The target is the transcriptional antiterminator Rof from a Gammaproteobacteria bacterium.

Target sequence: MKKSGTPYHPIPCADYSRYECAIVQHQYLRLAWQDQQNFLQLHKVRPVDLLTRASEEFIIVLDEENHRHQVRLDYIRHCTILGNLCQ

Starting nanobody, numbered sequentially along the chain: QVQLVESGGGSVQAGGSLRLSCAASGSLSSLKITAWFRQAPGKGREGVAVIVFGIGGSDAVKGRFTISQDNAKNTLYLQMNSLKPEDTAMYYCAATSTLDIKGNLFSDSVYDYWGQGTQVTVSS

Predicted starting complex, target first:
């Protein structure tokens, strides 16, 4: 497990639940996060999973080019729900 | 169209602080992503701080710069602390209103509107 530049700070349970609901409801998100190089990424993504590793929580998303991103939840800077895939 | 005008540049000793301002001619709240960029002589233009949808700033200088936005005054700010000679550059305000933005927001190709720049010089 690589060591992050910052200790993980758990997000509020309500925010975690919103990510869970987005996965179950097959929603797209506009998600902004700080990447490993501390640049701010912004993508339209489909959230596909949540996982916990070494006491850190991550969301797994696919961008419009189907690239997979594993994003630690406390690095998320903005999230907008864009609607369902069927729209 | 939106016009952006920077101000607040100048000379400062290393370790000092400056606050840059960027006045927008249109409603700043309609600009979805706003940022500060800089360009040192002989270097490419690089992003230094970004705000997404007027919320939550991010910077590329390890927390020394803070970007903020006052929509009531239509002004974007860059608070620059612990300045170093390597921060010497022309600083630009940038923005875009398009929602079809993707990728690295520190890339200058994301932004549609640019100011003319304000010079910051940091002496040792």
């Amino acid at each position: 497990m690589k060591k992050s530049g910052t200790p993980y700070h758990p997000i509020p349970c309500a925010d975690y639940s919103r990510y869970e609901c987005a996965i179950v409801q097959h929603q797209y998100l506009r998600l902004a996060w700080q990447d490993q190089q501390n640049f701010l990424q912004l993508h339209k993504v489909r959230p596909v999973d949540l996982l916990t590793r070494a006491s850190e929580e991550f969301i797994i998303v696919l961008d419009e080019e189907n690239h997979r991103h594993q994003v630690r939840l406390d690095y998320i800077r903005h999230c907008t729900i864009l609607g369902n895939l069927c729209q | 169209q939106v016009q952006l005008v920077e101000s607040g540049g100048g000379s400062v000793q290393a370790g000092g602080s400056l606050r840059l301002s960027c006045a927008a001619s249109g409603s700043l709240s309609s600009l979805k992503i706003t940022a500060w960029f800089r360009q040192a002589p002989g270097k490419g233009r690089e992003g230094v701080a970004v705000i997404v949808f007027g919320i939550g700033g991010s910077d590329a200088v390890k927390g020394r710069f803070t970007i903020s936005q006052d929509n009531a005054k239509n002004t974007l700010y860059l608070q620059m602390n612990s300045l170093k000679p390597e921060d010497t550059a022309m600083y630009y305000c940038a923005a875009t209103s398009t929602l079809d933005i993707k990728g690295n927001l520190f890339s200058d190709s994301v932004y549609d509107y640019w100011g003319q720049g304000t010079q910051v010089t940091v002496s040792s």

Every structure and every effect on binding described here comes from computation, not from an experiment.

The first variant makes three mutations in the nanobody's CDR3 loop: aspartate in place of Leu99, methionine in place of Asn104 and valine in place of Leu105. Leu99 grazes Rof's Arg30, and Asn104 rests on its Phe39. Leu105 lies against the target's Leu40 and Leu42, sharing a backbone hydrogen bond with Leu40.

This variant is predicted to bind less tightly than the running best, here the starting design. It has no reliable bound structure, and the loss cannot be assigned to any one mutation.

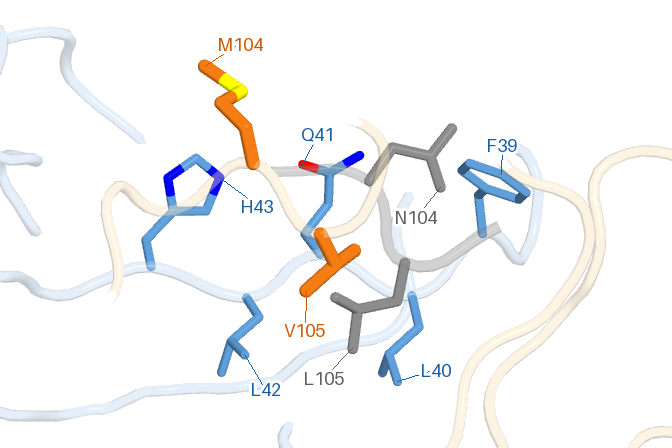
Valine for Leu105 and methionine for Asn104 near Rof's Phe39, Leu40 and Leu42, with old side chains gray, new ones orange and target residues blue. These views use one predicted model apiece and draw its polar contacts as dashes; only those that persist from model to model count as bonds in the text.

Next come alanine in place of Val50, valine in place of Ile101 and leucine in place of Phe106. Val50, in CDR2, touches Rof's Leu40. In CDR3, Ile101 brushes the target's Leu42, while Phe106 covers its Phe39 and Leu40.

If these mutations are introduced, binding is expected to weaken. No dependable pose emerges. All three trim hydrophobic side chains, which may leave this patch less well covered.

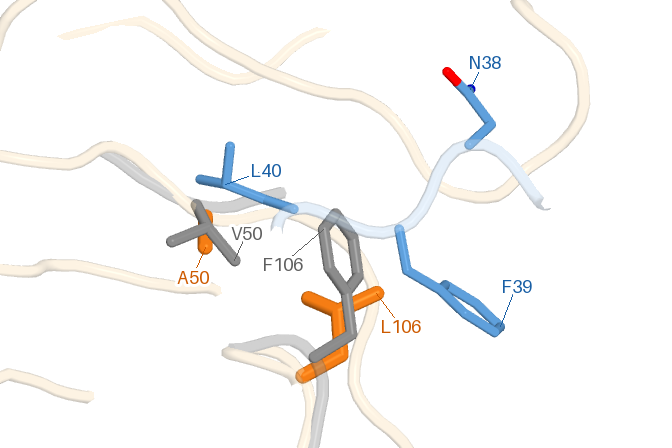
Leucine for Phe106 and alanine for Val50, beside Rof's Asn38, Phe39 and Leu40.

Another variant puts tryptophan in place of Ile101, isoleucine in place of Lys102 and valine in place of Asn104. The original residues respectively skim Rof's Leu42, form a salt bridge with its Glu64 and lean on its Phe39.

Predicted affinity is lower than the running best's, and the binding geometry is uncertain. Added bulk, lost charge pairing or the missing asparagine could each contribute.

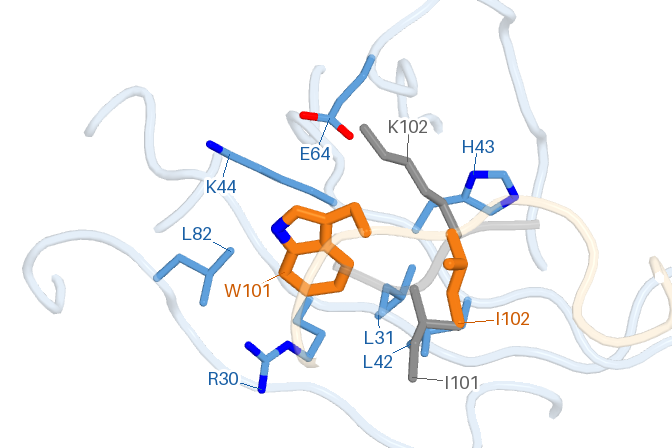
Tryptophan for Ile101 and isoleucine for Lys102, near Rof's Leu42, His43 and Glu64.

Leucine in place of Asn104 changes only the residue that sits against Rof's Phe39.

We'd expect binding to be weaker than the running best's. The variant cannot be placed confidently on the target. Leucine is close to asparagine in size and usually suits an aromatic neighbor, so the amide may do something that hydrophobic packing cannot replace.

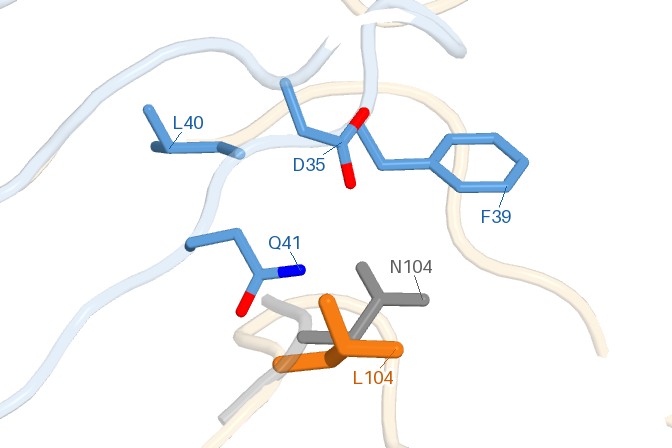
Leucine for Asn104, with Rof's Asp35, Phe39 and Gln41.

Serine in place of Asn104 offers the same target ring, Phe39, a smaller polar neighbor.

With this mutation, predicted affinity decreases, again without a trustworthy pose. Polarity alone appears insufficient, and asparagine's particular reach and shape may matter.

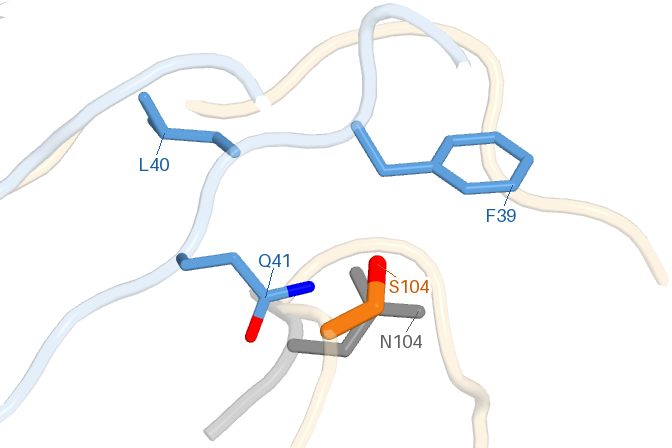
Serine for Asn104, beside Rof's Phe39, Leu40 and Gln41.

Over in CDR2, tyrosine goes in place of Gly56, which has no steady contact with Rof.

The variant's computed affinity comes out higher, so it becomes the running best and Tyr56 is carried forward. The tyrosine makes no consistent target contact either, leaving the gain unexplained by direct interactions. One possibility is that replacing a flexible glycine restricts the loop to more useful shapes.

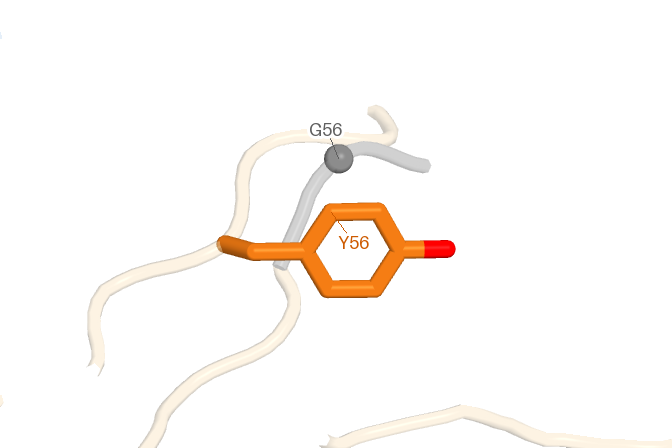
Tyrosine for Gly56, with the old binder laid onto the new pose and no target residue close enough to draw.

The next variant has tryptophan in place of Phe53, asparagine in place of Asp59 and alanine in place of Leu99. In the running best, CDR2's Phe53 lies against Rof's Arg30 and His78, and Asp59 just reaches its Asn38. Leu99 now presses on the target's Arg30 and makes a backbone hydrogen bond to it.

This variant is predicted to bind far less tightly. Trp53 keeps both of phenylalanine's partners, but Asn59 has no lasting contact and Ala99 only grazes Arg30. The loosened hold on that arginine is a plausible cause, though the mutations are not separated.

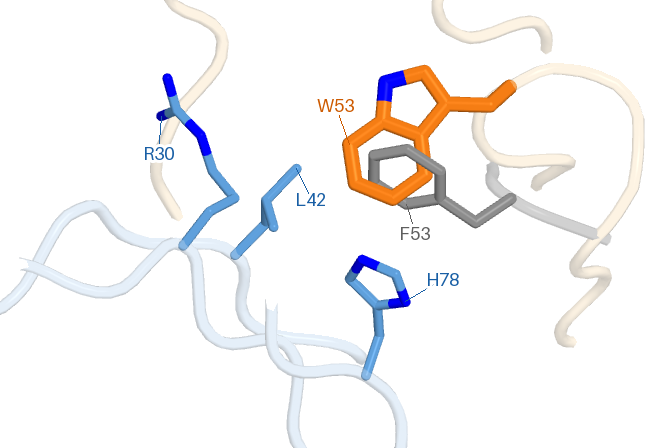
Tryptophan for Phe53 near Rof's Arg30, Leu42 and His78, with the old binder laid onto the new pose.

Now consider arginine in place of Asp59, tyrosine in place of Lys102 and tryptophan in place of Phe106. Asp59 lightly touches Rof's Asn38, Lys102 currently rests against its Glu65, and Phe106 covers its Phe39 and Leu40.

If all three are introduced, binding is expected to weaken sharply. With no reliable structure, the effects of altered charge and larger side chains cannot be told apart.

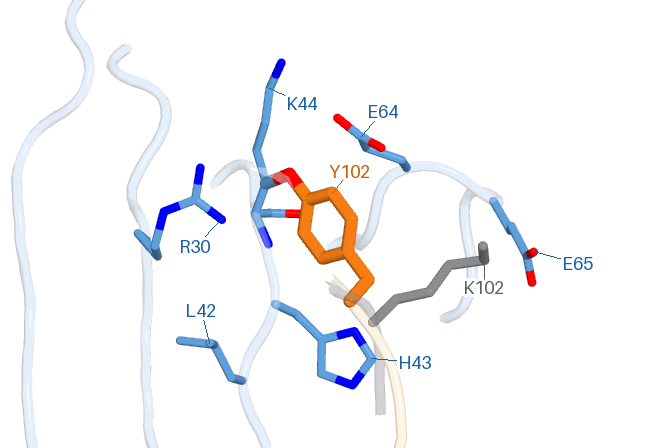
Tyrosine for Lys102, near Rof's His43, Glu64 and Glu65.

A different trio puts histidine in place of Phe53, asparagine in place of Asp59 and tyrosine in place of Asp100. Phe53 meets Rof's Arg30 and His78, Asp59 skims its Asn38, and Asp100 forms a salt bridge with its Arg30.

Predicted affinity is much lower, and the pose is unresolved. Tyrosine cannot supply aspartate's negative charge, and histidine is more polar than phenylalanine, so two interactions with the same arginine may suffer together.

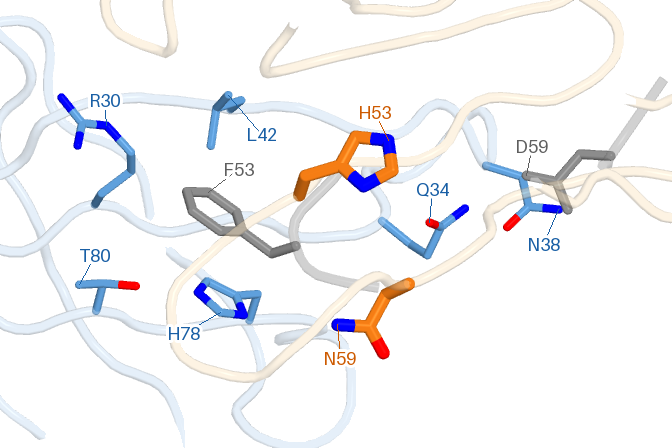
Asparagine for Asp59 and histidine for Phe53 near Rof's Arg30, Asn38 and His78, with the variant laid onto the earlier pose.

Histidine in place of Phe53 next appears with leucine in place of Ile55 and isoleucine in place of Phe106. Phe53 contacts Rof's Arg30 and His78, Ile55 nestles against its Leu40, Arg77 and His78, and Phe106 meets its Phe39 and Leu40.

We'd expect much weaker binding than the running best's. No convincing complex results. Reshaping three packing residues may spoil the fit of both loops at once.

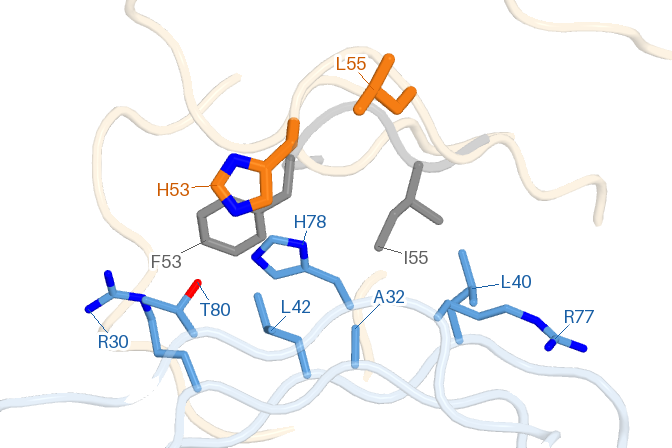
Leucine for Ile55 and histidine for Phe53, with Rof's Arg30, Leu40, Arg77 and His78.

Isoleucine in place of Leu105 alters a residue that touches Rof's Leu40 and Leu42 and pairs with the backbone of Leu40.

With this mutation alone, predicted affinity falls steeply, and no clear pose remains. The two side chains have the same atoms, but isoleucine branches closer to the backbone. That may disturb the packing or the main-chain pairing with the target's strand.

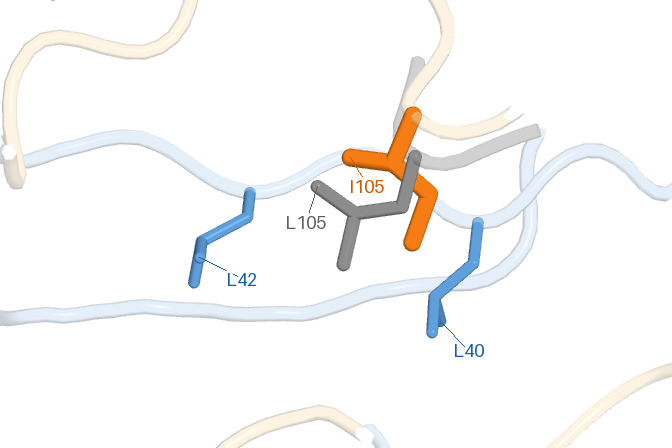
Isoleucine for Leu105, beside Rof's Leu40 and Leu42.

The following variant carries glycine in place of Phe53, leucine in place of Ile101 and serine in place of Lys102. Phe53 sits against Rof's Arg30 and His78, Ile101 brushes its Leu42 and His43, and Lys102 touches its Glu65.

Computed affinity comes out far lower, with no dependable pose to inspect. Removing the whole ring at position 53 is a reasonable suspect, but this combination does not isolate it.

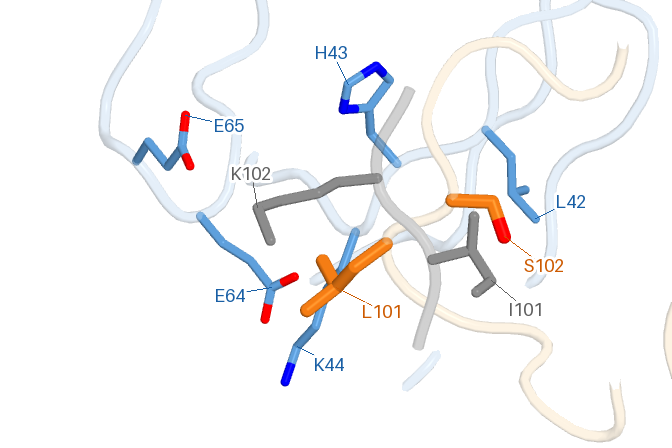
Serine for Lys102 and leucine for Ile101 near Rof's Leu42, His43 and Glu65, with the variant laid onto the earlier pose.

Tryptophan in place of Phe106, now by itself, enlarges the ring that lies on Rof's Phe39 and Leu40.

This variant is predicted to bind far less tightly than the running best. Its placement is uncertain, but the result suggests that being aromatic is not enough here: phenylalanine's size and outline probably count too.

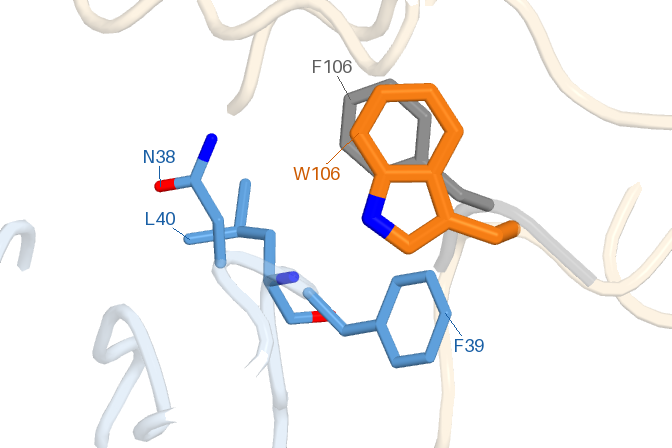
Tryptophan for Phe106, with Rof's Asn38, Phe39 and Leu40.

Next is aspartate in place of Asn104. In the running best, this asparagine rests on Rof's Phe39 and also makes a backbone hydrogen bond to its Gln41.

If aspartate is introduced, binding is expected to weaken greatly. There is no reliable pose. Aspartate nearly preserves the shape but removes a side-chain hydrogen bond donor and adds a charge, which may be costly beside a nonpolar ring.

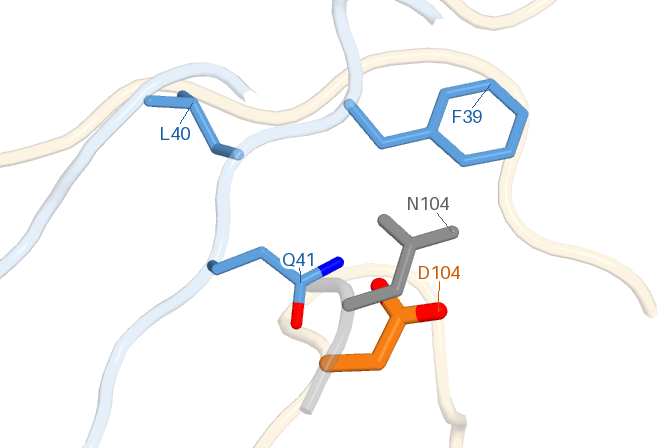
Aspartate for Asn104, near Rof's Phe39, Leu40 and Gln41.

Tyrosine in place of Asn104 presents a large ring to those same target partners, Phe39 and Gln41.

Predicted affinity is lower than the running best's. Tyr104 does settle against both residues, but the hydrogen bond disappears, and the nanobody's Phe106 loses its contacts with Rof's Phe39 and Leu40. The nanobody's Asp100 also ends up near the target's Glu64, another negative charge. Accommodating the ring seems to come at its neighbors' expense.

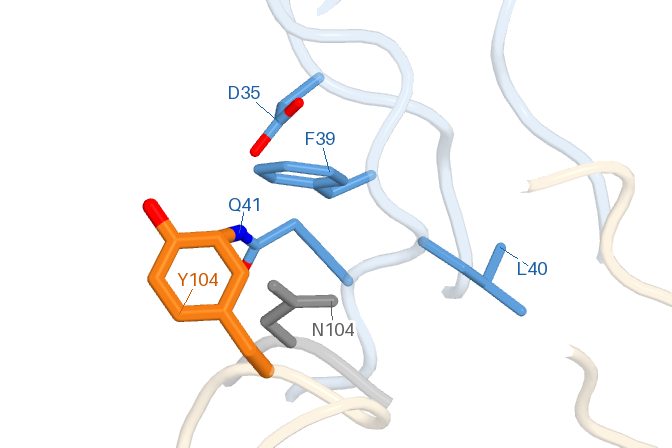
Tyrosine for Asn104, with Rof's Asp35, Phe39 and Gln41.

Arginine in place of Phe53 swaps the ring touching Rof's Arg30 and His78 for a long, positively charged side chain.

We'd expect weaker binding than the running best's. Arg53 only skims the target's His78 and Thr80 and no longer touches Arg30. Lost ring packing, perhaps with repulsion between the arginines, is a likely explanation.

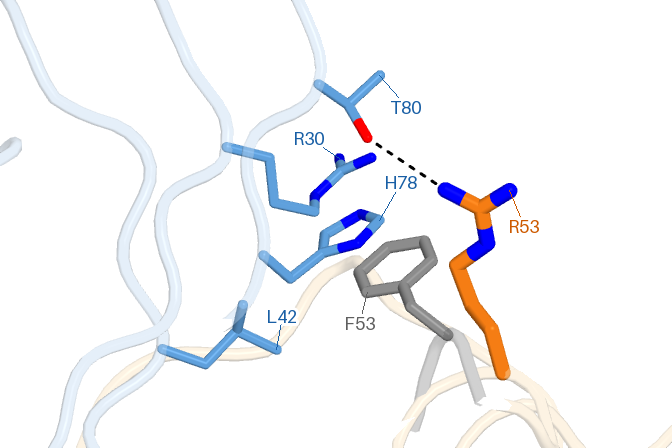
Arginine for Phe53, near Rof's Arg30, His78 and Thr80.

Tyrosine in place of Gly57 changes a CDR2 residue that has no consistent contact with Rof.

Computed affinity comes out far higher, and this variant becomes the running best, carrying both Tyr56 and Tyr57. The new tyrosine finds no steady partner on the target, but neighboring Tyr56 now lies against Rof's Leu40. The benefit may therefore be indirect, with position 57 shaping the loop so that the adjacent ring reaches the hydrophobic surface.

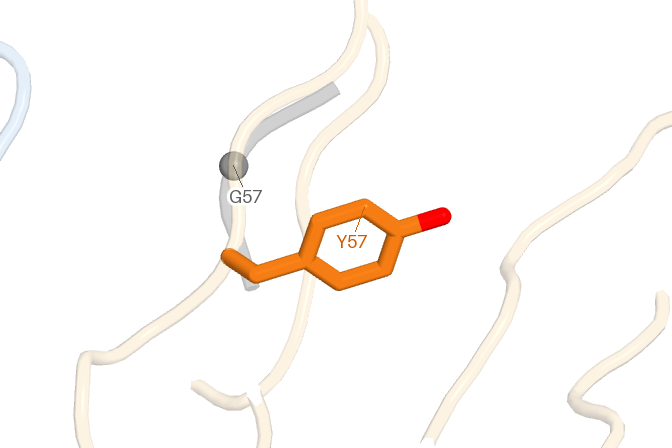
Tyrosine for Gly57, with the old binder laid onto the new pose and no target residue near enough to show.

On this background come leucine in place of Phe53, glutamate in place of Leu99 and tryptophan in place of Asn104. Phe53 now meets Rof's Ala32 and His78, Leu99 holds its Arg30 through packing and a backbone hydrogen bond, and Asn104 leans on its Phe39.

With these mutations, predicted affinity drops sharply, and no credible pose emerges. Glutamate could in principle pair with arginine, but any such benefit appears outweighed when three contacting residues change together.

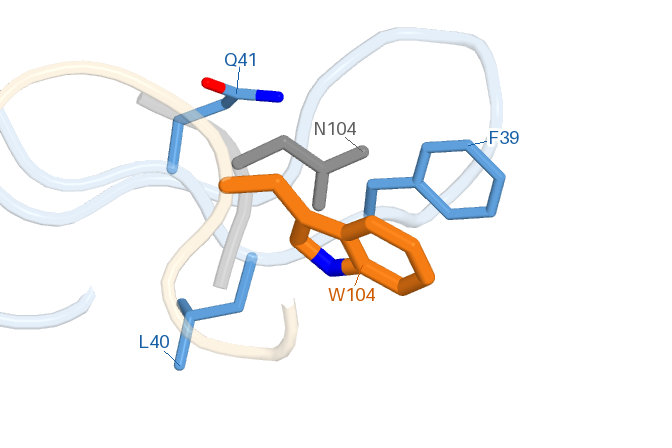
Tryptophan for Asn104, beside Rof's Phe39, Leu40 and Gln41.

Another CDR3 variant has proline in place of Ser97, valine in place of Ile101 and serine in place of Lys102. Ser97 has no steady target contact, Ile101 rests on Rof's Leu42, and Lys102 lies against its Glu64, forming a salt bridge.

Computed affinity comes out higher, so all three mutations join the running best. Val101 keeps the Leu42 contact, Ser102 trades the salt bridge for a hydrogen bond to Rof's His43, and Pro97 has no consistent partner. Proline may stiffen the loop, or the new hydrogen bond may help, but neither can be credited alone. Val101 and Ser102 each appeared earlier in variants with weaker predicted binding, so a combination's result need not apply to its parts.

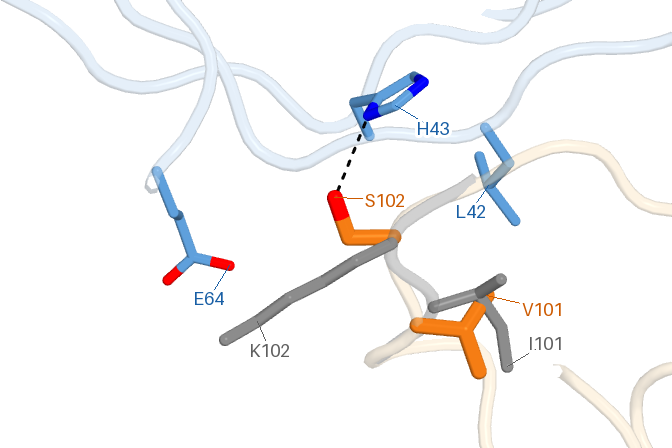
Serine for Lys102 and valine for Ile101, with Rof's Leu42, His43 and Glu64.

That variant is the best overall. It carries Tyr56, Tyr57, Pro97, Val101 and Ser102, has a confidently modelled interface, and is predicted to bind far more tightly than the starting nanobody.

Final sequence: QVQLVESGGGSVQAGGSLRLSCAASGSLSSLKITAWFRQAPGKGREGVAVIVFGIYYSDAVKGRFTISQDNAKNTLYLQMNSLKPEDTAMYYCAATPTLDVSGNLFSDSVYDYWGQGTQVTVSS

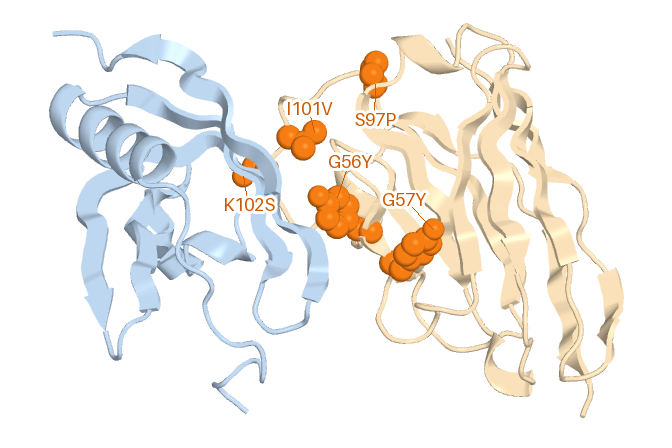
The final complex, with Rof pale blue, the nanobody pale orange and side chains that differ from the start as orange spheres.

The predictions favor a binder whose CDR3 runs along Rof's strand from Phe39 to Leu42. The nanobody's Gly103 and Leu105 pair with the backbones of the target's Leu42 and Leu40 respectively, while Val101, Asn104, Leu105 and Phe106 cover the strand's hydrophobic side chains. Exact shape seems to matter: leucine is preferred to isoleucine at 105, phenylalanine to tryptophan at 106, and asparagine to leucine, serine, aspartate or tyrosine at 104.

Around that core, the favored design holds Rof's Arg30 with hydrophobic Leu99 and acidic Asp100, although the latter sits near the target's like-charged Glu64. Small polar residues, Asp59 and Ser102, hydrogen bond to Rof's Asn38 and His43, and a salt bridge from position 102 appears dispensable.

In CDR2, the predictions favor phenylalanine over arginine at 53, where the ring meets Rof's Ala32, Leu42 and His78. They also favor tyrosines over glycines at 56 and 57, with Tyr56 ultimately resting on the target's Gln34, Leu40 and Arg77. The predicted gains come from these former glycines and from the combined change at 97, 101 and 102. The thing to avoid is disturbing positions 104 to 106, where even conservative swaps can carry a large predicted cost.